The starting design was an antibody Fv modelled against an archaeal CMP/dCMP-type deaminase domain-containing protein. It sat across the target's N-terminal loop, the helix that follows, and a second loop from later in the chain.

Target sequence: MKLLKLTEEDKKLIDAARNIITQNKIQNNKISCTVGAALISGNKTYKGINLQIETSAPTSICAEMAAIAQMVSSGAKMIRIIVAVRANSKTRWDVFQPCGACRHIISQFGNPWVIISRTGKARLSELYPMPVK

Starting design: VH: DVQLQESGPSLVKPSQTLSLTCSVTGDSVSSGFWSWIRKFPGNRLEYMGFVSVGENAYYNPSLKSRISITRDTSKNQYYLDLNSVTTEDTATYYCANDELEYWGQGTLVTVSA VL: DIVLTQSPATLSVTPGNSVSLSCRASQSVLDELHWYQQKSHESPRLLIKYADELESGIPSRFSGSGSGTDFTLSINSVETEDFGMYFCQQDFSHPYTFGGGTKLEIK

Here is the predicted structure of the unmutated complex.
């Protein structure tokens, strides 16, 4: 797998994904919002937060999808870079690799760089080499 | 539990090539990023560069024309070559993993006629 | 290159007292700022990563704070084993750079 070291732009995107988690004020034990996502399309950043619905997993929304929906709603259509972060606190966080469903959804908007760790990124095609057409 | 250990000569003459080996246990050099750092007399630390998968490498611009970092995945080792050394290259050389969490013990290399 | 300026260069302290060490970056590094301890004849030891994350196995008397350009390493109730050099390091932008160090010594 071809792996590249993160740039300043990538690290700023991770920071944006971390910060979106703290902006939501939902406080109950039935909804969890611990994953933030950020993506770049062209030179604009779009962000999303997950909605984990504890009483019905199928109604939950992943953070990547929320960020992509924001991008599409603004008229943009190609992802250049995307990241998701899971955080329980400022000091307990890490990069959250996209699940299979999110890899498929991302693939509909190009072959972006996907940040897969605090230090490295790979092309989506390295993570999802045989997409369903 | 990652461990790194430097090996190589402790004395190198000016204009020669400094060659060091880092032996890694507890992780594989076939993935990730593997770094070299040096500490000059007077406590100045310098990040020298890294090697990665696919022989991707980064070199500090201050060293770019003189430095090479390579790896041998079958031996689980990676290497530093620094060409055309001068007395100003006298330093303690360290190998370290990605994020610089694990460091070797360091090896002092003196460049002297 | 991002310059990291550490102050003071030397800090003399009586064991049991608390201290703060400063690191200032020439431009924002977000929270990509890490703190190392190096005692004589030893390798650097990671203490704090990402400005305020305590590394596993490091005593809780160590803590970090700051973001952007101004960072602080704090040691509550300094112990005799804490004397040595302290370095900050940024990995926000290549080339990665280290600060000039602060020597913590017995008063």
């Amino acid at each position: 797998m071809k792996l590249l070291k993160l740039t300043e732009e990538d690290k700023k995107l991770i920071d944006a994904a971390r910060n979106i988690i703290t902006q939501n004020k939902i406080q109950n034990n039935k909804i969890s919002c611990t994953v933030g996502a950020a993506l770049i399309s062209g030179n604009k950043t779009y962000k999303g937060i997950n909605l984990q619905i504890e009483t019905s997993a199928p109604t939950s929304i992943c953070a990547e999808m929320a960020a992509i929906a924001q991008m599409v709603s603004s008229g943009a259509k190609m992802i250049r870079i995307i990241v998701a972060v899971r955080a329980n606190s400022k000091t307990r966080w890490d990069v959250f690799q996209p699940c299979g469903a999110c890899r498929h959804i991302i693939s509909q908007f190009g072959n972006p760089w996907v940040i897969i760790s605090r230090t490295g990124k790979a092309r989506l095609s390295e993570l999802y080499p045989m997409p369903v057409k | 539990d990652v461990q790194l250990q430097e090996s190589g000569p402790s004395l190198v003459k000016p204009s020669q090539t400094l060659s060091l080996t880092c032996s890694v246990t507890g992780d594989s050099v076939s993935s990730g990023f593997w770094s070299w750092i040096r500490k000059f007399p007077g406590n100045r630390l310098e990040y020298m560069g890294f090697v990665s998968v696919g022989e991707n490498a980064y070199y500090n611009p201050s060293l770019k024309s003189r430095i090479s970092i390579t790896r041998d995945t079958s031996k689980n080792q990676y290497y530093l070559d620094l060409n055309s050394v001068t007395t100003e290259d006298t330093a303690t050389y360290y190998c370290a993993n990605d994020e610089l969490e694990y460091w070797g013990q360091g090896t002092l290399v003196t460049v002297s006629a | 290159d991002i310059v990291l300026t550490q102050s003071p260069a030397t800090l003399s302290v009586t064991p049991g007292n608390s201290v703060s060490l400063s690191c200032r970056a020439s431009q924002s590094v977000l929270d990509e700022l890490h703190w190392y301890q190096q005692k004589s004849h030893e390798s650097p030891r990671l203490l704090i990563k990402y400005a305020d994350e305590l590394e596993s196995g490091i005593p809780s008397r160590f803590s970090g704070s700051g973001s952007g350009t101004d960072f602080t390493l704090s040691i509550n109730s300094v112990e005799t084993e804490d004397f040595g050099m302290y370095f900050c390091q940024q990995d926000f932008s290549h080339p990665y750079t280290f600060g000039g160090g602060t020597k913590l010594e017995i008063k």

All structures and binding effects described here were inferred by computation, not observed in experiments. Numbering runs sequentially along each chain rather than following an antibody scheme, and binder residues are labelled VH or VL.

VH covered the loops. VH F33 lay against target L3, L4, K5 and G120, and VH V53 against L3. Target K5 was flanked by VH F50 and VL Y96 and formed a salt bridge with VH D98, which also hydrogen-bonded to target T119. On the helix, VL L30, E32, D91, F92 and S93 covered target E8, K11, K12 and D15, while VL D31 paired with target R18. VL Y50 and E53 held target R118.

Each variant was built from, and compared with, the best design so far, called the reference.

## VL L30R

The first substitution put arginine in place of VL L30, a CDR-L1 leucine resting on target K12 and D15. Computed binding went down sharply, and the starting design remained the reference. The variant could not be placed reliably, so its contacts were unknown. Arginine might have paired with D15, but it probably sacrificed nonpolar packing and brought a positive charge close to the helix's lysines.

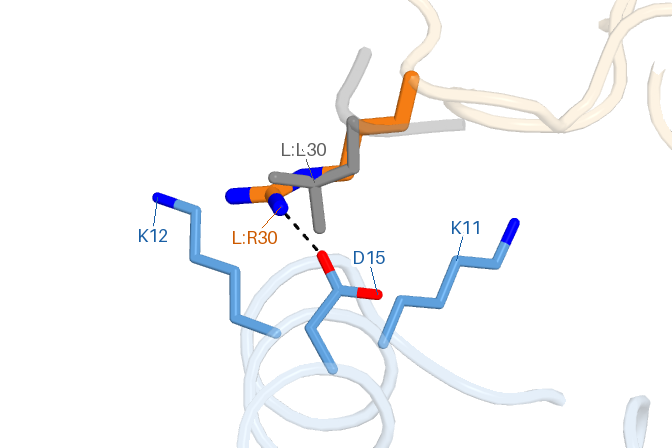
VL L30R beside target K11, K12 and D15, with the old side chain gray, the new one orange and target residues blue. Throughout, dashed lines are the polar contacts of just the one model drawn; only those that persist from model to model count as bonds in the text.

## VH N56E and VL D52S

VH N56 in CDR-H2 had grazed target K2, L3 and L4, whereas VL D52 in CDR-L2 had no consistent partner. Changing them to glutamate and serine gave a predicted gain, and both were carried forward. VH E56 made no lasting contact, VL S52 brushed target T91, and the neighbouring VH E55 now settled against target L4. Extra negative charge may have suited the lysine-rich N-terminal loop, but neither substitution was tested alone.

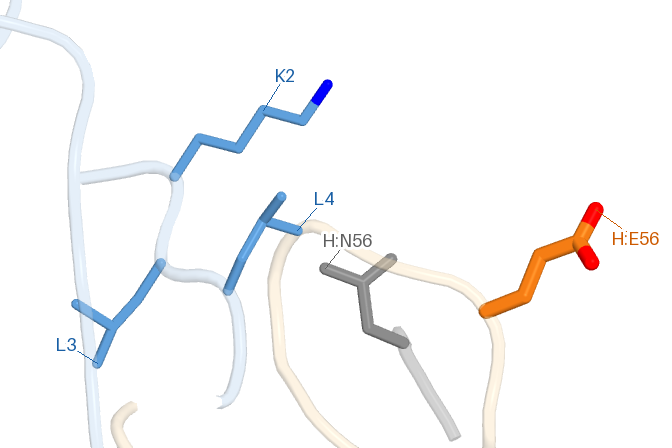
VH N56E with target K2, L3 and L4.

## VH E55Y and VL E32I

Two glutamates were replaced: VH E55, which formed a salt bridge with target K2 and lay against L4, and VL E32, which leaned on target K11. The result was a large predicted loss, and the reference was kept. No dependable binding arrangement emerged. Removing two acids near lysines may have weakened the charge match, although the damage could not be assigned to either site.

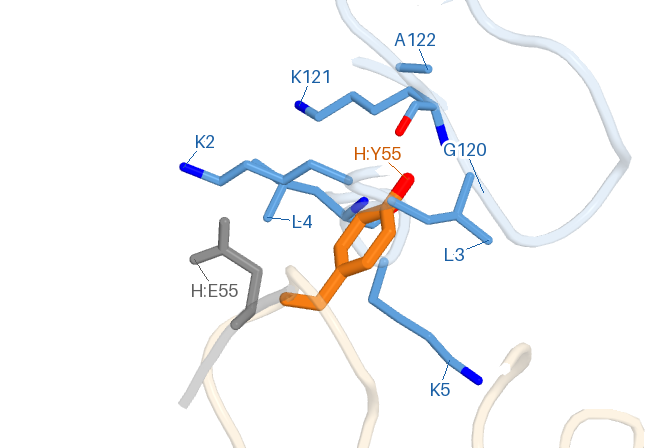
VH E55Y overlaid on the reference pose, near target K2 to K5 and G120 to A122.

## VH F33W

This substitution enlarged the CDR-H1 ring that sat on target L3, L4 and K5. It was predicted to be severely damaging and was dropped. With no trustworthy pose to inspect, one plausible inference was that the site fitted phenylalanine too closely to accept tryptophan's double ring.

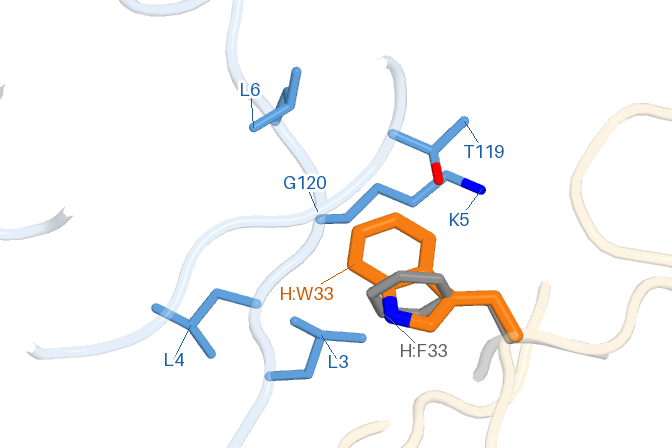
VH F33W overlaid on the reference pose, among target L3 to L6, T119 and G120.

## VH V53D

In the current reference, VH V53 of CDR-H2 no longer held a steady contact with the target. Aspartate here was predicted to be tolerated, with binding about unchanged, so the reference stayed as it was. The new side chain only skimmed target M1 and L3, and VH E55 lost its packing on target L4. The position seemed peripheral enough to accept either a nonpolar or a charged residue.

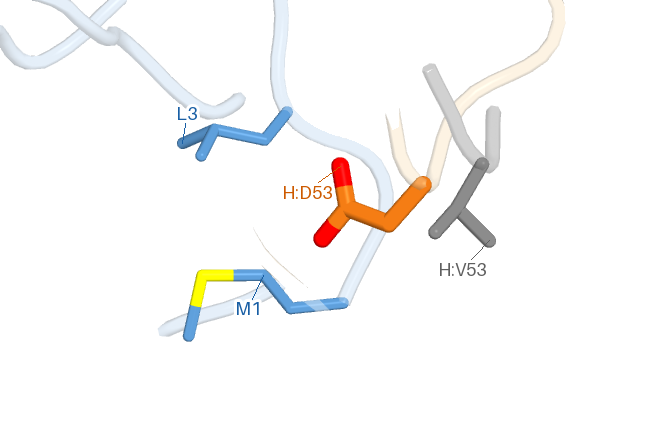
VH V53D with target M1 and L3.

## VH S52W and VL Y50E

VH S52, lightly touching target L3, became tryptophan, while VL Y50, lying against target R118, became glutamate. Computed binding fell steeply, and neither was retained. The complex was too uncertain to yield contacts. Tryptophan may have crowded the N-terminal loop, or glutamate, despite its complementary charge, may have been a poor replacement for the broad ring against R118.

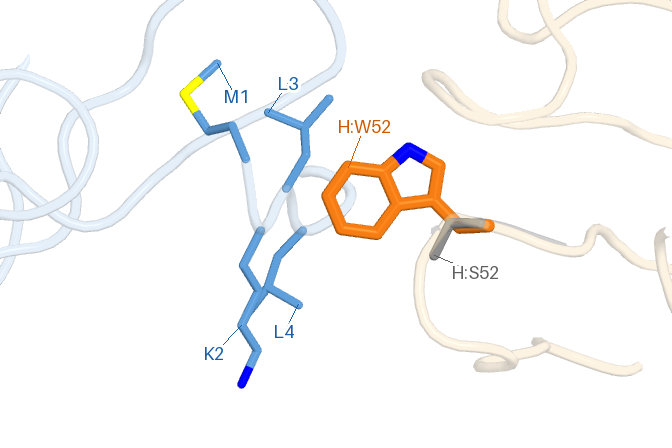
VH S52W overlaid on the reference pose, beside target M1 to L4.

## VH F50E, VH S52V and VL Y50D

Here acids replaced two aromatics, VH F50 on target K5 and VL Y50 on target R118, and valine replaced VH S52 at the edge of target L3. The combination was expected to hurt badly and was set aside. It gave no reliable pose. Lysine and arginine offer packing surface as well as charge, so losing the rings may have cost more than the acids could return, though the valine could also have contributed.

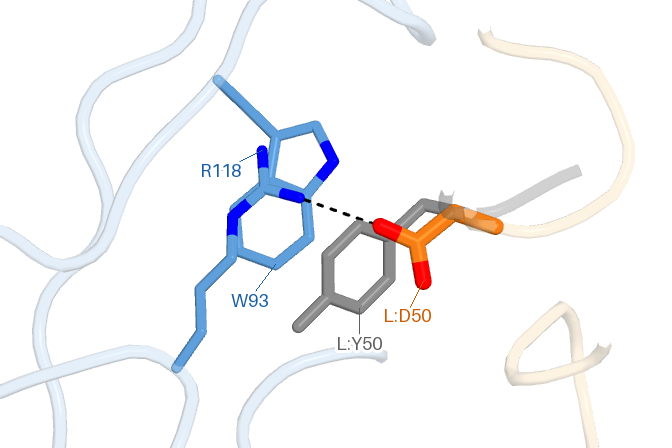
VL Y50D with target W93 and R118.

## VH F33R, VL L30T and VL S93T

These substitutions reached both halves of the interface. VH F33 had covered target L3 to K5, VL L30 had met target K12 and D15, and VL S93 had hydrogen-bonded to target E8. A large predicted loss followed, leaving the reference in place. The variant found no convincing position on the target. Arginine at VH 33 was a reasonable suspect, given the tryptophan result, but either threonine might have shared the blame.

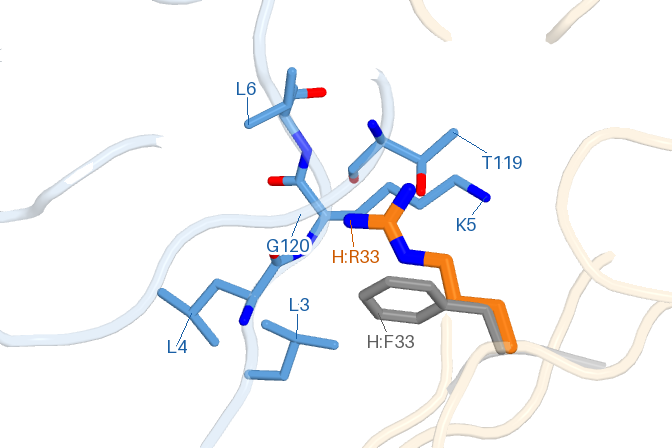
VH F33R overlaid on the reference pose, among target L3 to L6, T119 and G120.

## VH E56Q and VL S52D

VH E56, which had no regular contact, lost its charge, and VL S52, just touching target T91, returned to aspartate. Computed binding went down, so the reference stood. VH Q56 packed against target L4 while VH E55 ceased to, and VL D52 still grazed T91. This nearly reversed the earlier gain's chemistry, supporting a preference for an acid at VH 56, serine over aspartate at VL 52, or both.

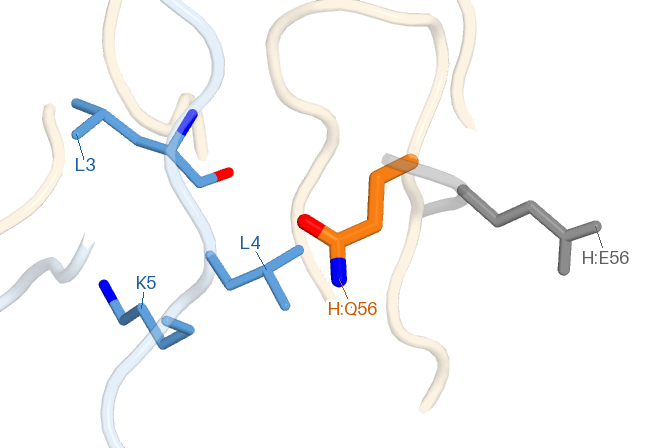
VH E56Q with target L3, L4 and K5.

## VH F50P and VL F92V

Two phenylalanines gave way to smaller residues: VH F50 beside target K5, and VL F92 of CDR-L3, which spanned target E8, K11 and K12. The pair was predicted to be damaging and was not adopted.

Proline still met K5, and VH Y58 gained packing and a hydrogen bond to that lysine's backbone. However, VL V92 only brushed target T7, E8 and K11. VL S93 and VH E55 lost their packing on target E8 and L4 respectively, and VL D31 came near the like-charged target D15. Poorer coverage of the helix probably outweighed the new contacts.

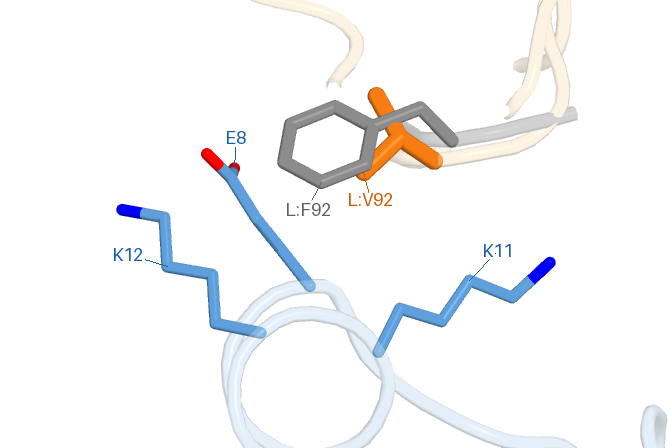
VL F92V with target E8, K11 and K12.

## VH G54Y and VL D91E

VH G54, barely within reach of target K2, became tyrosine, and VL D91, which made a backbone hydrogen bond to target K11, became glutamate. Together they were expected to hurt, and the reference was unchanged. VH Y54 added packing on target K2 and L3, and VL E91 kept the hydrogen bond, so the contacts did not explain the loss. Loop strain from replacing glycine was one possibility.

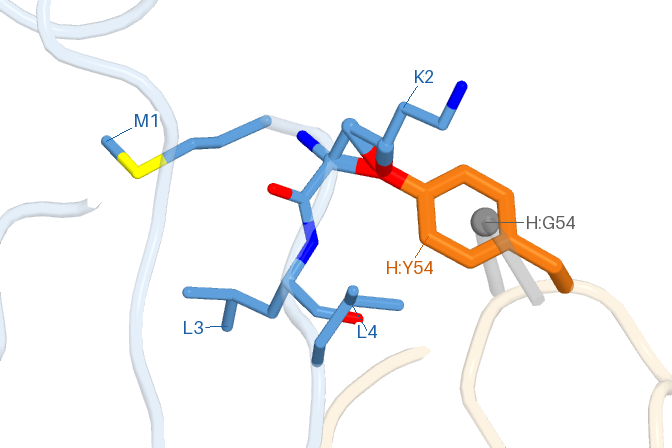
VH G54Y with target M1 to L4.

## VH S31R, VH V53D and VL H94F

All three sites were marginal: VH S31 and V53 had no stable contacts, and VL H94 only grazed target K5. The set was predicted to be advantageous and became the reference. VH R31 and VL F94 made no persistent contact, VH D53 brushed target K2, and VH E55 lost its packing on target L4, leaving no clear explanation. Since VH V53D alone had been neutral, the gain presumably needed at least one of the other substitutions.

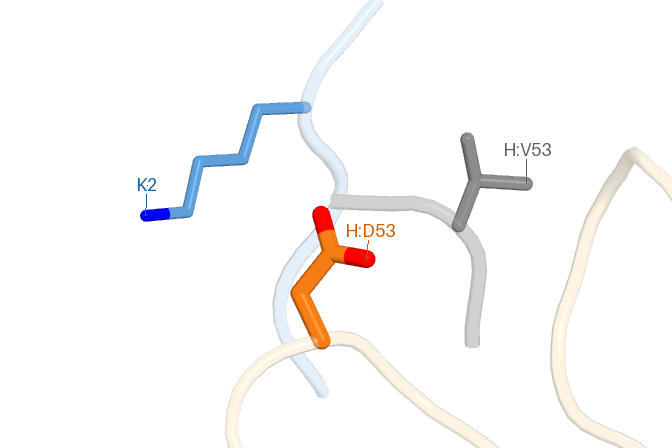
VH V53D near target K2, with the old binder overlaid on the new pose.

## VH F33Y and VL S52H

This variant added a hydroxyl to the VH F33 ring over target L3, L4 and K5, and put histidine at VL 52, where serine had skimmed target T91. Computed binding dropped heavily, and both were discarded. No pose was secure enough to interpret. Histidine could not be excluded as the cause, but the result fitted a snug, nonpolar site around VH F33.

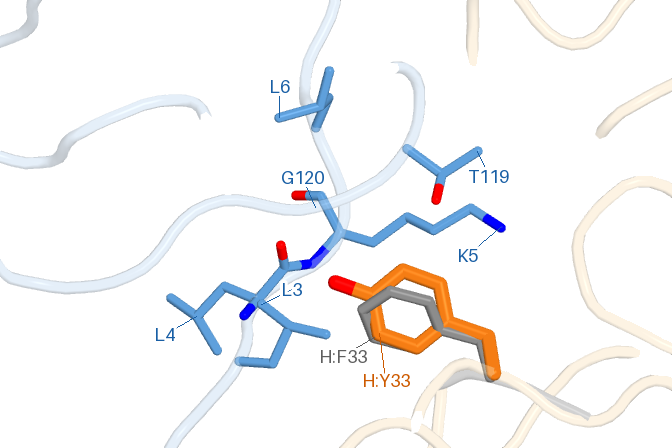
VH F33Y overlaid on the reference pose, among target L3 to L6, T119 and G120.

## VL E32Y

VL E32 in CDR-L1 both packed against target K11 and formed a salt bridge with it. Replacing it with tyrosine produced a predicted gain and a new reference. The salt bridge disappeared, but the ring lay against K11, and VL F92 regained a backbone hydrogen bond to that lysine. A flat aromatic face may have positioned the lysine better. Isoleucine, tried here only alongside VH E55Y, lacked such a face, though its own effect remained unknown.

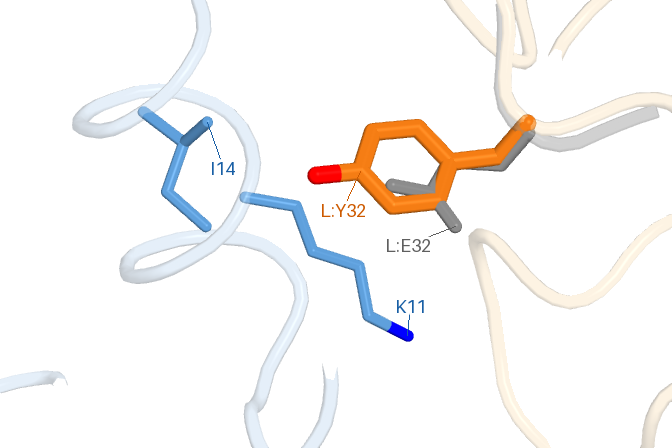
VL E32Y with target K11 and I14.

## The final design and the target's preferences

The best design carried VH S31R, V53D and N56E with VL E32Y, D52S and H94F. Its predicted binding was far better than that of the start, and its interface was modelled with confidence.

Final design: VH: DVQLQESGPSLVKPSQTLSLTCSVTGDSVSRGFWSWIRKFPGNRLEYMGFVSDGEEAYYNPSLKSRISITRDTSKNQYYLDLNSVTTEDTATYYCANDELEYWGQGTLVTVSA VL: DIVLTQSPATLSVTPGNSVSLSCRASQSVLDYLHWYQQKSHESPRLLIKYASELESGIPSRFSGSGSGTDFTLSINSVETEDFGMYFCQQDFSFPYTFGGGTKLEIK

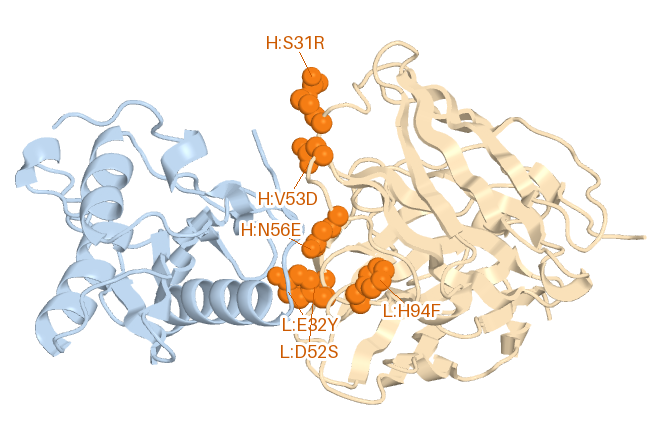
The final complex, with the target pale blue, the binder pale orange and side chains that differ from the start as orange spheres.

The predictions favored aromatic rings against the target's basic side chains, with acids alongside. Target K5 was held by VH F50, VL Y96 and VH D98, and target R118 by VL Y50 and E53. Target K11 suited the rings of VL Y32 and F92, plus backbone hydrogen bonds involving VL D91 and F92. The models also favored phenylalanine at VH 33, bridging the two target loops, and leucine at VL 30 on the helix. VL D31 supplied an acid for target R18, and VL S93 a small hydrogen-bonding partner for target E8.

The main things to avoid, by these predictions, were replacing VH F33, putting arginine at VL 30, and combinations that traded contacting rings for acids or smaller residues. Acids were better accommodated along the edge of CDR-H2, at VH 53, 55 and 56, while every variant that added an aromatic to that loop lost computed binding, though always with another substitution present.